How does a small helical protein hold on to a surface where oily side chains lie among acids and bases? That was the problem posed by our target, a bacterial HTH arsR-type domain-containing protein, and our candidate was a minibinder of 64 residues. All the structures and effects on binding I describe were computed, and none was tested by experiment.

The target sequence was: MPEPKDVERCEYMHVHEAIVNQVNQNMPDEEVLYDLAELFKIFGDSTRIKILYVLFESEMCVCDIAQLLGMTQSAISHQLRSLKQSRLVKARREGKTVFYSLADGHVRTILDQGMEHVAELLPLHIL

The starting binder was: MSEEDERLLREGRSAAFAKLREAIEEAIRNGGSQEDIDEIWRRYFADMIAATRANRERRARRRQ

Co-folded model of the target and the binder:
Amino acid sequence: MPEPKDVERCEYMHVHEAIVNQVNQNMPDEEVLYDLAELFKIFGDSTRIKILYVLFESEMCVCDIAQLLGMTQSAISHQLRSLKQSRLVKARREGKTVFYSLADGHVRTILDQGMEHVAELLPLHIL
Amino acid sequence: MSEEDERLLREGRSAAFAKLREAIEEAIRNGGSQEDIDEIWRRYFADMIAATRANRERRARRRQ
Repeated sequence: MPEPKDVERCEYMHVHEAIVNQVNQNMPDEEVLYDLAELFKIFGDSTRIKILYVLFESEMCVCDIAQLLGMTQSAISHQLRSLKQSRLVKARREGKTVFYSLADGHVRTILDQGMEHVAELLPLHIL
Repeated sequence: MSEEDERLLREGRSAAFAKLREAIEEAIRNGGSQEDIDEIWRRYFADMIAATRANRERRARRRQ
């Protein structure tokens, strides 16, 4: 087996206690941190990002979303169920059709801030 | 962000989405592959980035 390459390490024998104590006092509770991490995991998928951007523009049913993404209705329904359980999308029934939309303005704000960050990182001429 | 900046950003986003819809519909009519659909989506996000960048530039000019 190849030996692992050197990884970056802190060479201090003791941590910087004053700074660490200040950070620990300001850190959110573990339960809050877990919930926040789970939220961002949902955004860490390109298919779910595409679904959210479609719903950013208009509420839609499963078949229309599936057509736009080039995926099966079954695959899209699975993703929408996950997004609904995470409270990122909501559904309403109109007759026999179910329409999905973004759950609230926080979802829009998160997407906007993500796009702002991505736009800042890319040089203009690469686009 | 001013109300005009928000409106212009929404309009740029809506234009990008309209192009996405039209391109997807055409690809489907022509028997397009998943690679064609993926490329159309890449162009959509490039347009979204451009709209965001234009909005940032407008905001920067207004401060001067």

Two binder helices met the target. The first laid Phe17 against the target's Val54, Glu57 and Met60. The second set Trp41 and Phe45 near the target's Lys50, then ran on toward an acidic stretch around target Glu116. A script chose the mutations, making each on the running best.

We begin with Ile28Arg, in the first helix. Judged against the running best, its predicted hold was neither firmer nor looser, so isoleucine stayed. Both side chains rested on the target's Gln67, suggesting that arginine's hydrocarbon stem could stand in for isoleucine.

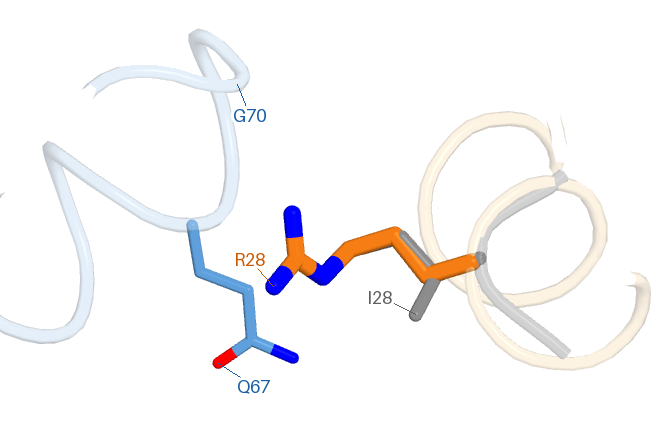
Ile28Arg near target Gln67 and Gly70, with the old side chain gray, the new one orange and target residues blue. Throughout, dashed lines are the polar contacts of just the one model drawn; a bond that most other predictions lack is treated as absent in the text.

The computed effect of Arg56Lys, in the second helix, was neutral, and it was not adopted. Both residues lay against the target's Glu116 and Glu120, but the salt bridge moved from the former to the latter. Either positive side chain apparently suited this acidic patch.

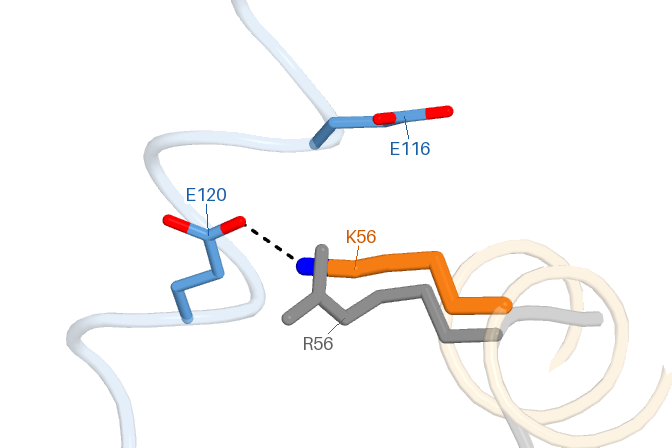
Arg56Lys with target Glu116 and Glu120.

Under Ile37Leu, predicted binding was impaired. In the second helix, isoleucine had nestled against the target's Gly70, which leucine only grazed. Moving the branch along the side chain probably spoiled that fit, and a new contact between binder Phe45 and target Met115 did not compensate.

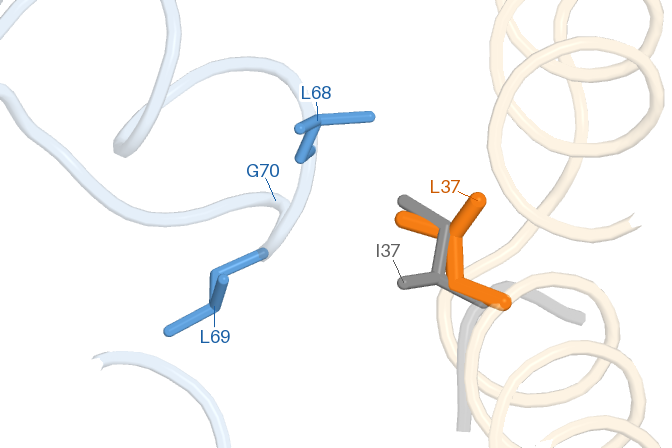
Ile37Leu with target Leu68, Leu69 and Gly70.

With Phe45Ser, the binder was predicted to grip far worse. The phenyl ring had reached from the second helix to the target's Lys50 and Tyr53, whereas small, polar serine made no lasting contact. A ring can cover both a lysine's carbon chain and a neighboring aromatic, and losing that cover was the likely cost.

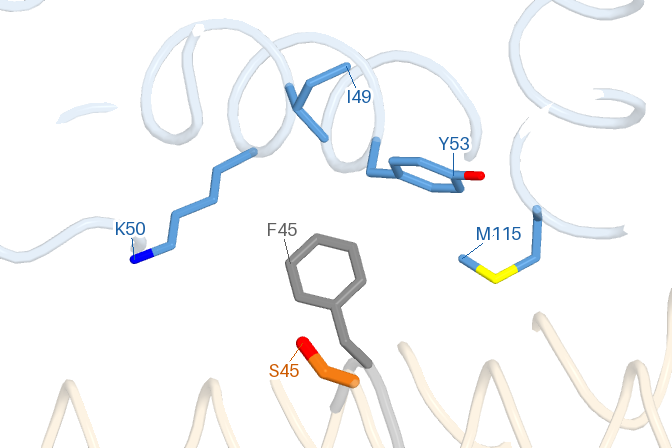
Phe45Ser with target Ile49, Lys50, Tyr53 and Met115.

Phe45Ala left the running best as the better predicted binder. Alanine also lost touch with the target, so being nonpolar seemed insufficient. The contacts did not explain why it suffered less than serine.

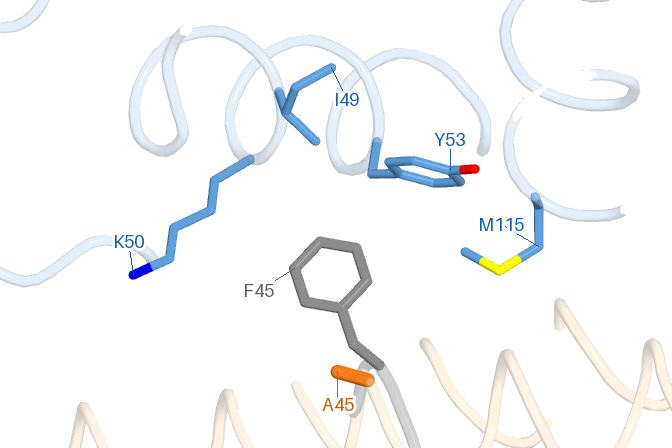
Phe45Ala with target Ile49, Lys50, Tyr53 and Met115.

When Glu57Lys was introduced into the binder's second helix, the computed verdict was no change. Neither residue kept a stable contact with the target, which may be why reversing the charge mattered so little. The starting design remained the running best.

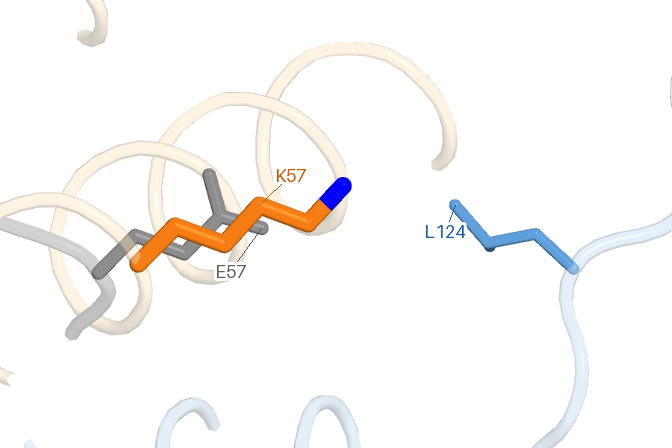
Binder Glu57Lys with target Leu124.

Judged against that design, Phe45Ile had a far looser predicted hold. Although large and oily, isoleucine lost the contacts with target Lys50 and Tyr53. A shorter, branched side chain apparently could not reproduce the reach of a flat ring.

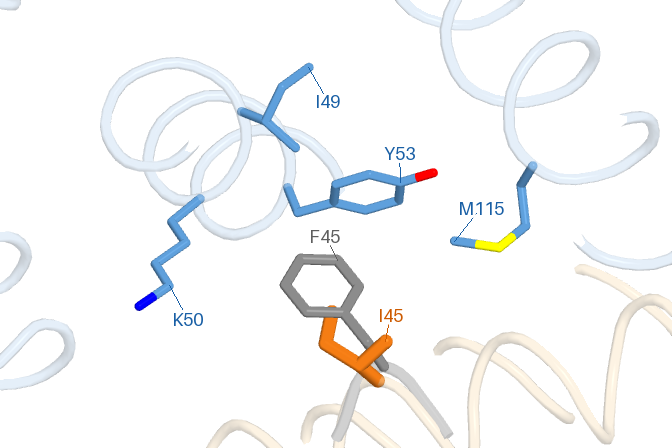
Phe45Ile with target Ile49, Lys50, Tyr53 and Met115.

The predicted effect of Arg13Gln was favorable, and this design became the running best. In the first helix, arginine had formed a salt bridge with the target's Asp112. Glutamine hydrogen-bonded to the same aspartate and also lay against target Phe56. Elsewhere, binder Tyr44 met target Tyr53 and binder Phe45 met target Met115, although binder Arg10 came close to the like-charged target Arg108. My inference is that the shorter, neutral side chain allowed closer seating, worth more than the salt bridge.

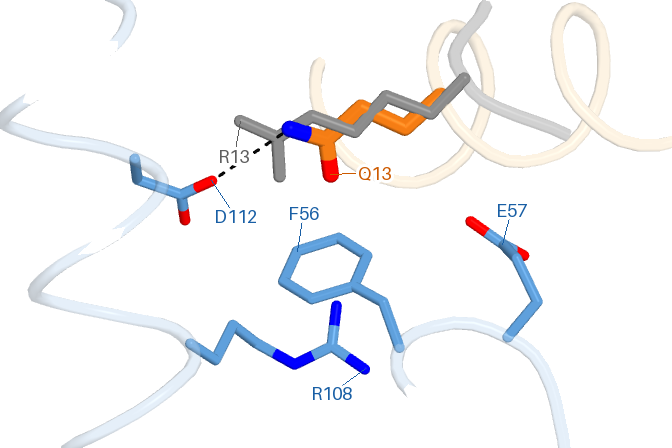
Arg13Gln with target Phe56, Glu57, Arg108 and Asp112.

Under Ile24Asp, in the first helix, modeled binding was impaired. Aspartate still touched target Leu68 and added a hydrogen bond to target Gln67, but binder Phe17 lost its own contact with that leucine. Placing a charge against an oily side chain probably cost more than the hydrogen bond returned.

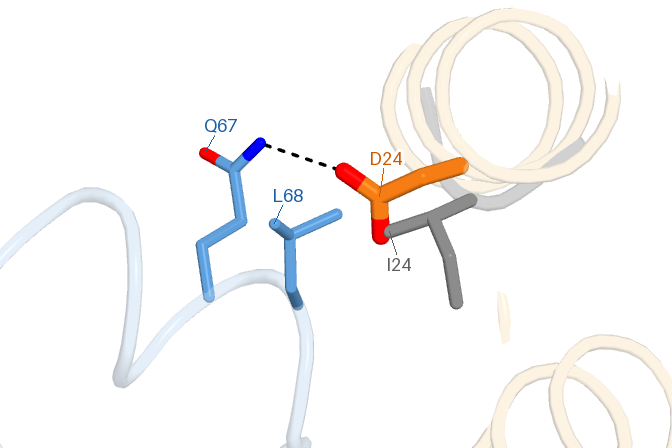
Ile24Asp with target Gln67 and Leu68.

With Phe45Tyr, the binder was expected to grip worse. In the running best, phenylalanine touched the target's Ile49, Lys50, Tyr53 and Met115, and tyrosine kept only Lys50 and Tyr53. Its added hydroxyl may have been too bulky or polar for the ring to settle against the two oily partners.

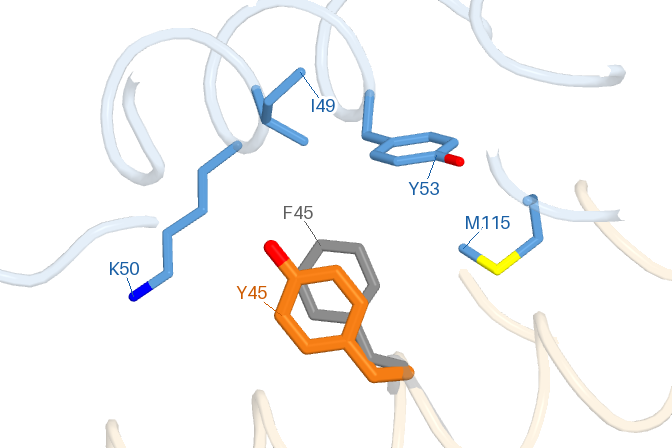
Phe45Tyr with target Ile49, Lys50, Tyr53 and Met115.

Leu9Glu left the running best as much the better predicted binder. Leucine, in the first helix, had merely brushed target Asp112, but glutamate put a negative charge near both that residue and target Glu116. Repulsion was the likely cause. Binder Phe17 also let go of target Leu68, while binder Gln34 gained a hydrogen bond to the backbone of target Leu69.

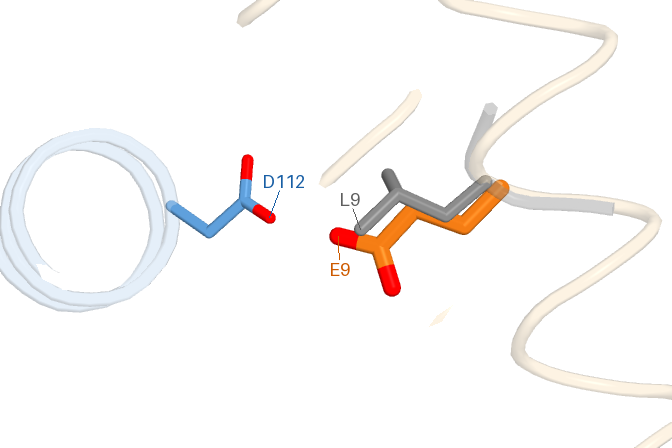
Leu9Glu with target Asp112.

When Gln34His was introduced into the second helix, the computed verdict was no change, and glutamine stayed. By now it only skimmed target Leu69 and Gly70, and histidine skimmed Gly70 alone, so there was probably little to lose.

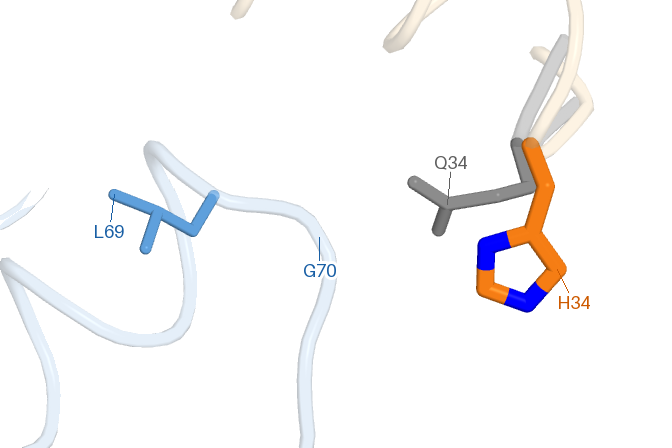
Gln34His with target Leu69 and Gly70.

Judged against the running best, Thr52Val had a looser predicted hold. These similarly shaped residues both leaned from the second helix onto target Met115, Glu116 and Ala119. Threonine's hydroxyl may have mattered, but the contacts did not reveal how.

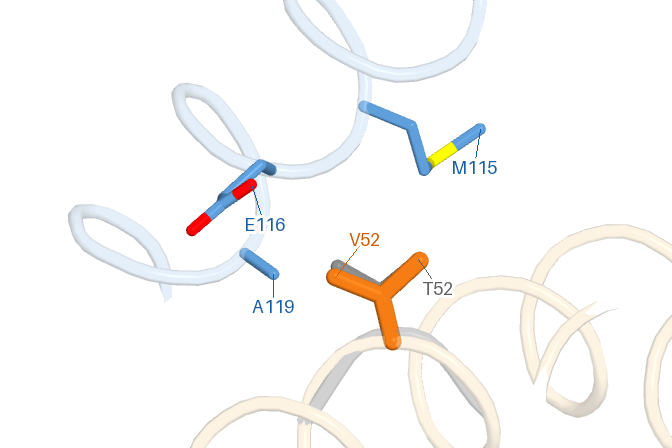
Thr52Val with target Met115, Glu116 and Ala119.

The computed effect of Phe45His was strongly detrimental. Histidine held on to none of phenylalanine's four target partners. Aromaticity alone seemed insufficient when the ring was smaller and more polar.

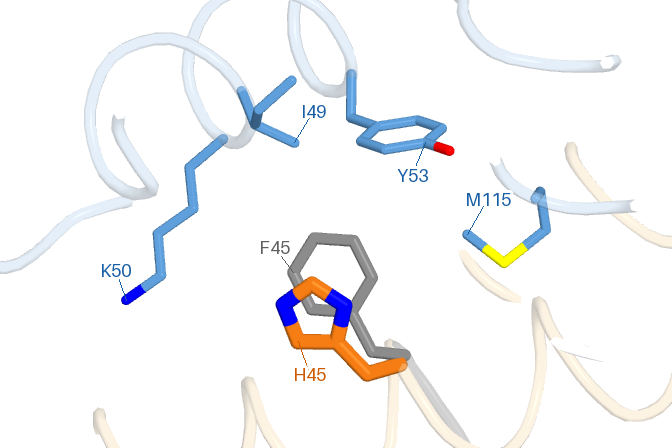
Phe45His with target Ile49, Lys50, Tyr53 and Met115.

Under Arg53Glu, in the second helix, predicted binding was preserved, and arginine was retained. Glutamate gave up the hydrogen bond to the backbone of target Ala119 but still rested against that residue. The bond apparently contributed little, and unlike Glu9, this acid made no close approach to a target acid.

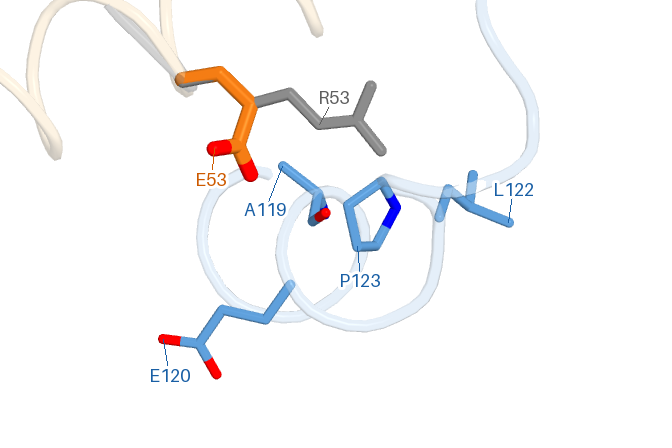
Arg53Glu with target Ala119, Glu120, Leu122 and Pro123.

With Arg10Met, the binder was predicted to grip better, and this design became the running best. In the first helix, arginine had faced the positive charge of target Arg108, whereas methionine lay against that side chain. Binder Gln13 gained a hydrogen bond to the same arginine, and binder Trp41 settled against target Leu68. The mutation plausibly exchanged repulsion for nonpolar contact.

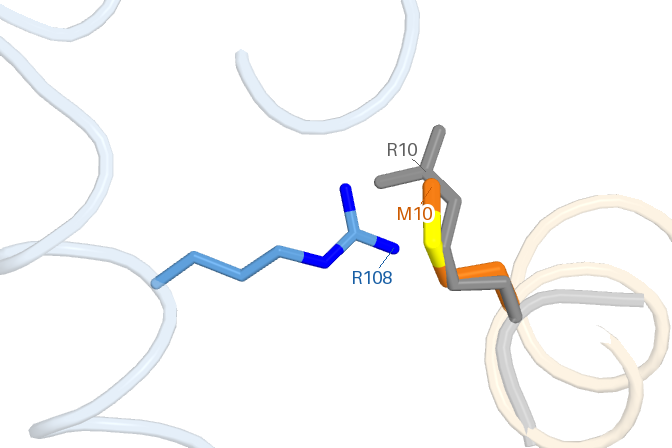
Arg10Met with target Arg108.

Ala51Val matched the running best as a predicted binder and was not adopted. Neither side chain engaged the target from this spot on the second helix, so the extra bulk presumably had nothing to meet.

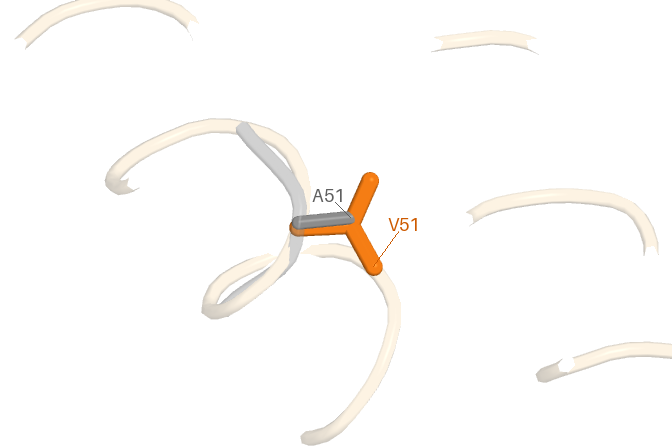
Ala51Val, with no target residue close enough to be drawn.

The best design overall therefore carried Arg10Met and Arg13Gln. It was predicted to bind far better than the start, and its interface was modeled with confidence.

Its sequence was: MSEEDERLLMEGQSAAFAKLREAIEEAIRNGGSQEDIDEIWRRYFADMIAATRANRERRARRRQ

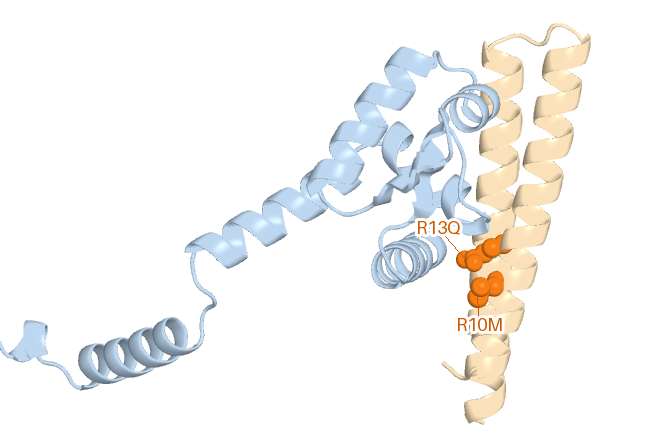
The final complex, with the target pale blue, the binder pale orange and the side chains from Arg10Met and Arg13Gln as orange spheres.

So what did this target want? The predictions favored phenylalanine at binder position 45, against target Lys50, Tyr53 and Met115, over all five replacements tried. They also preferred isoleucine to aspartate at 24, isoleucine to leucine at 37, and threonine to valine at 52. Binder Phe17 and Trp41 made broad contacts too, although neither was mutated.

Around that core, the predictions favored attention to local charge. Neutral Met10 and Gln13 suited the place where target Arg108 and Asp112 sat together, while either arginine or lysine at binder position 56 paired with the target's glutamates. Binder positions 28, 34, 51, 53 and 57 each tolerated the one change tried. The things to avoid were an acid at position 9, a positive charge at 10, a charge against target Leu68, and the loss of the plain phenyl ring at 45.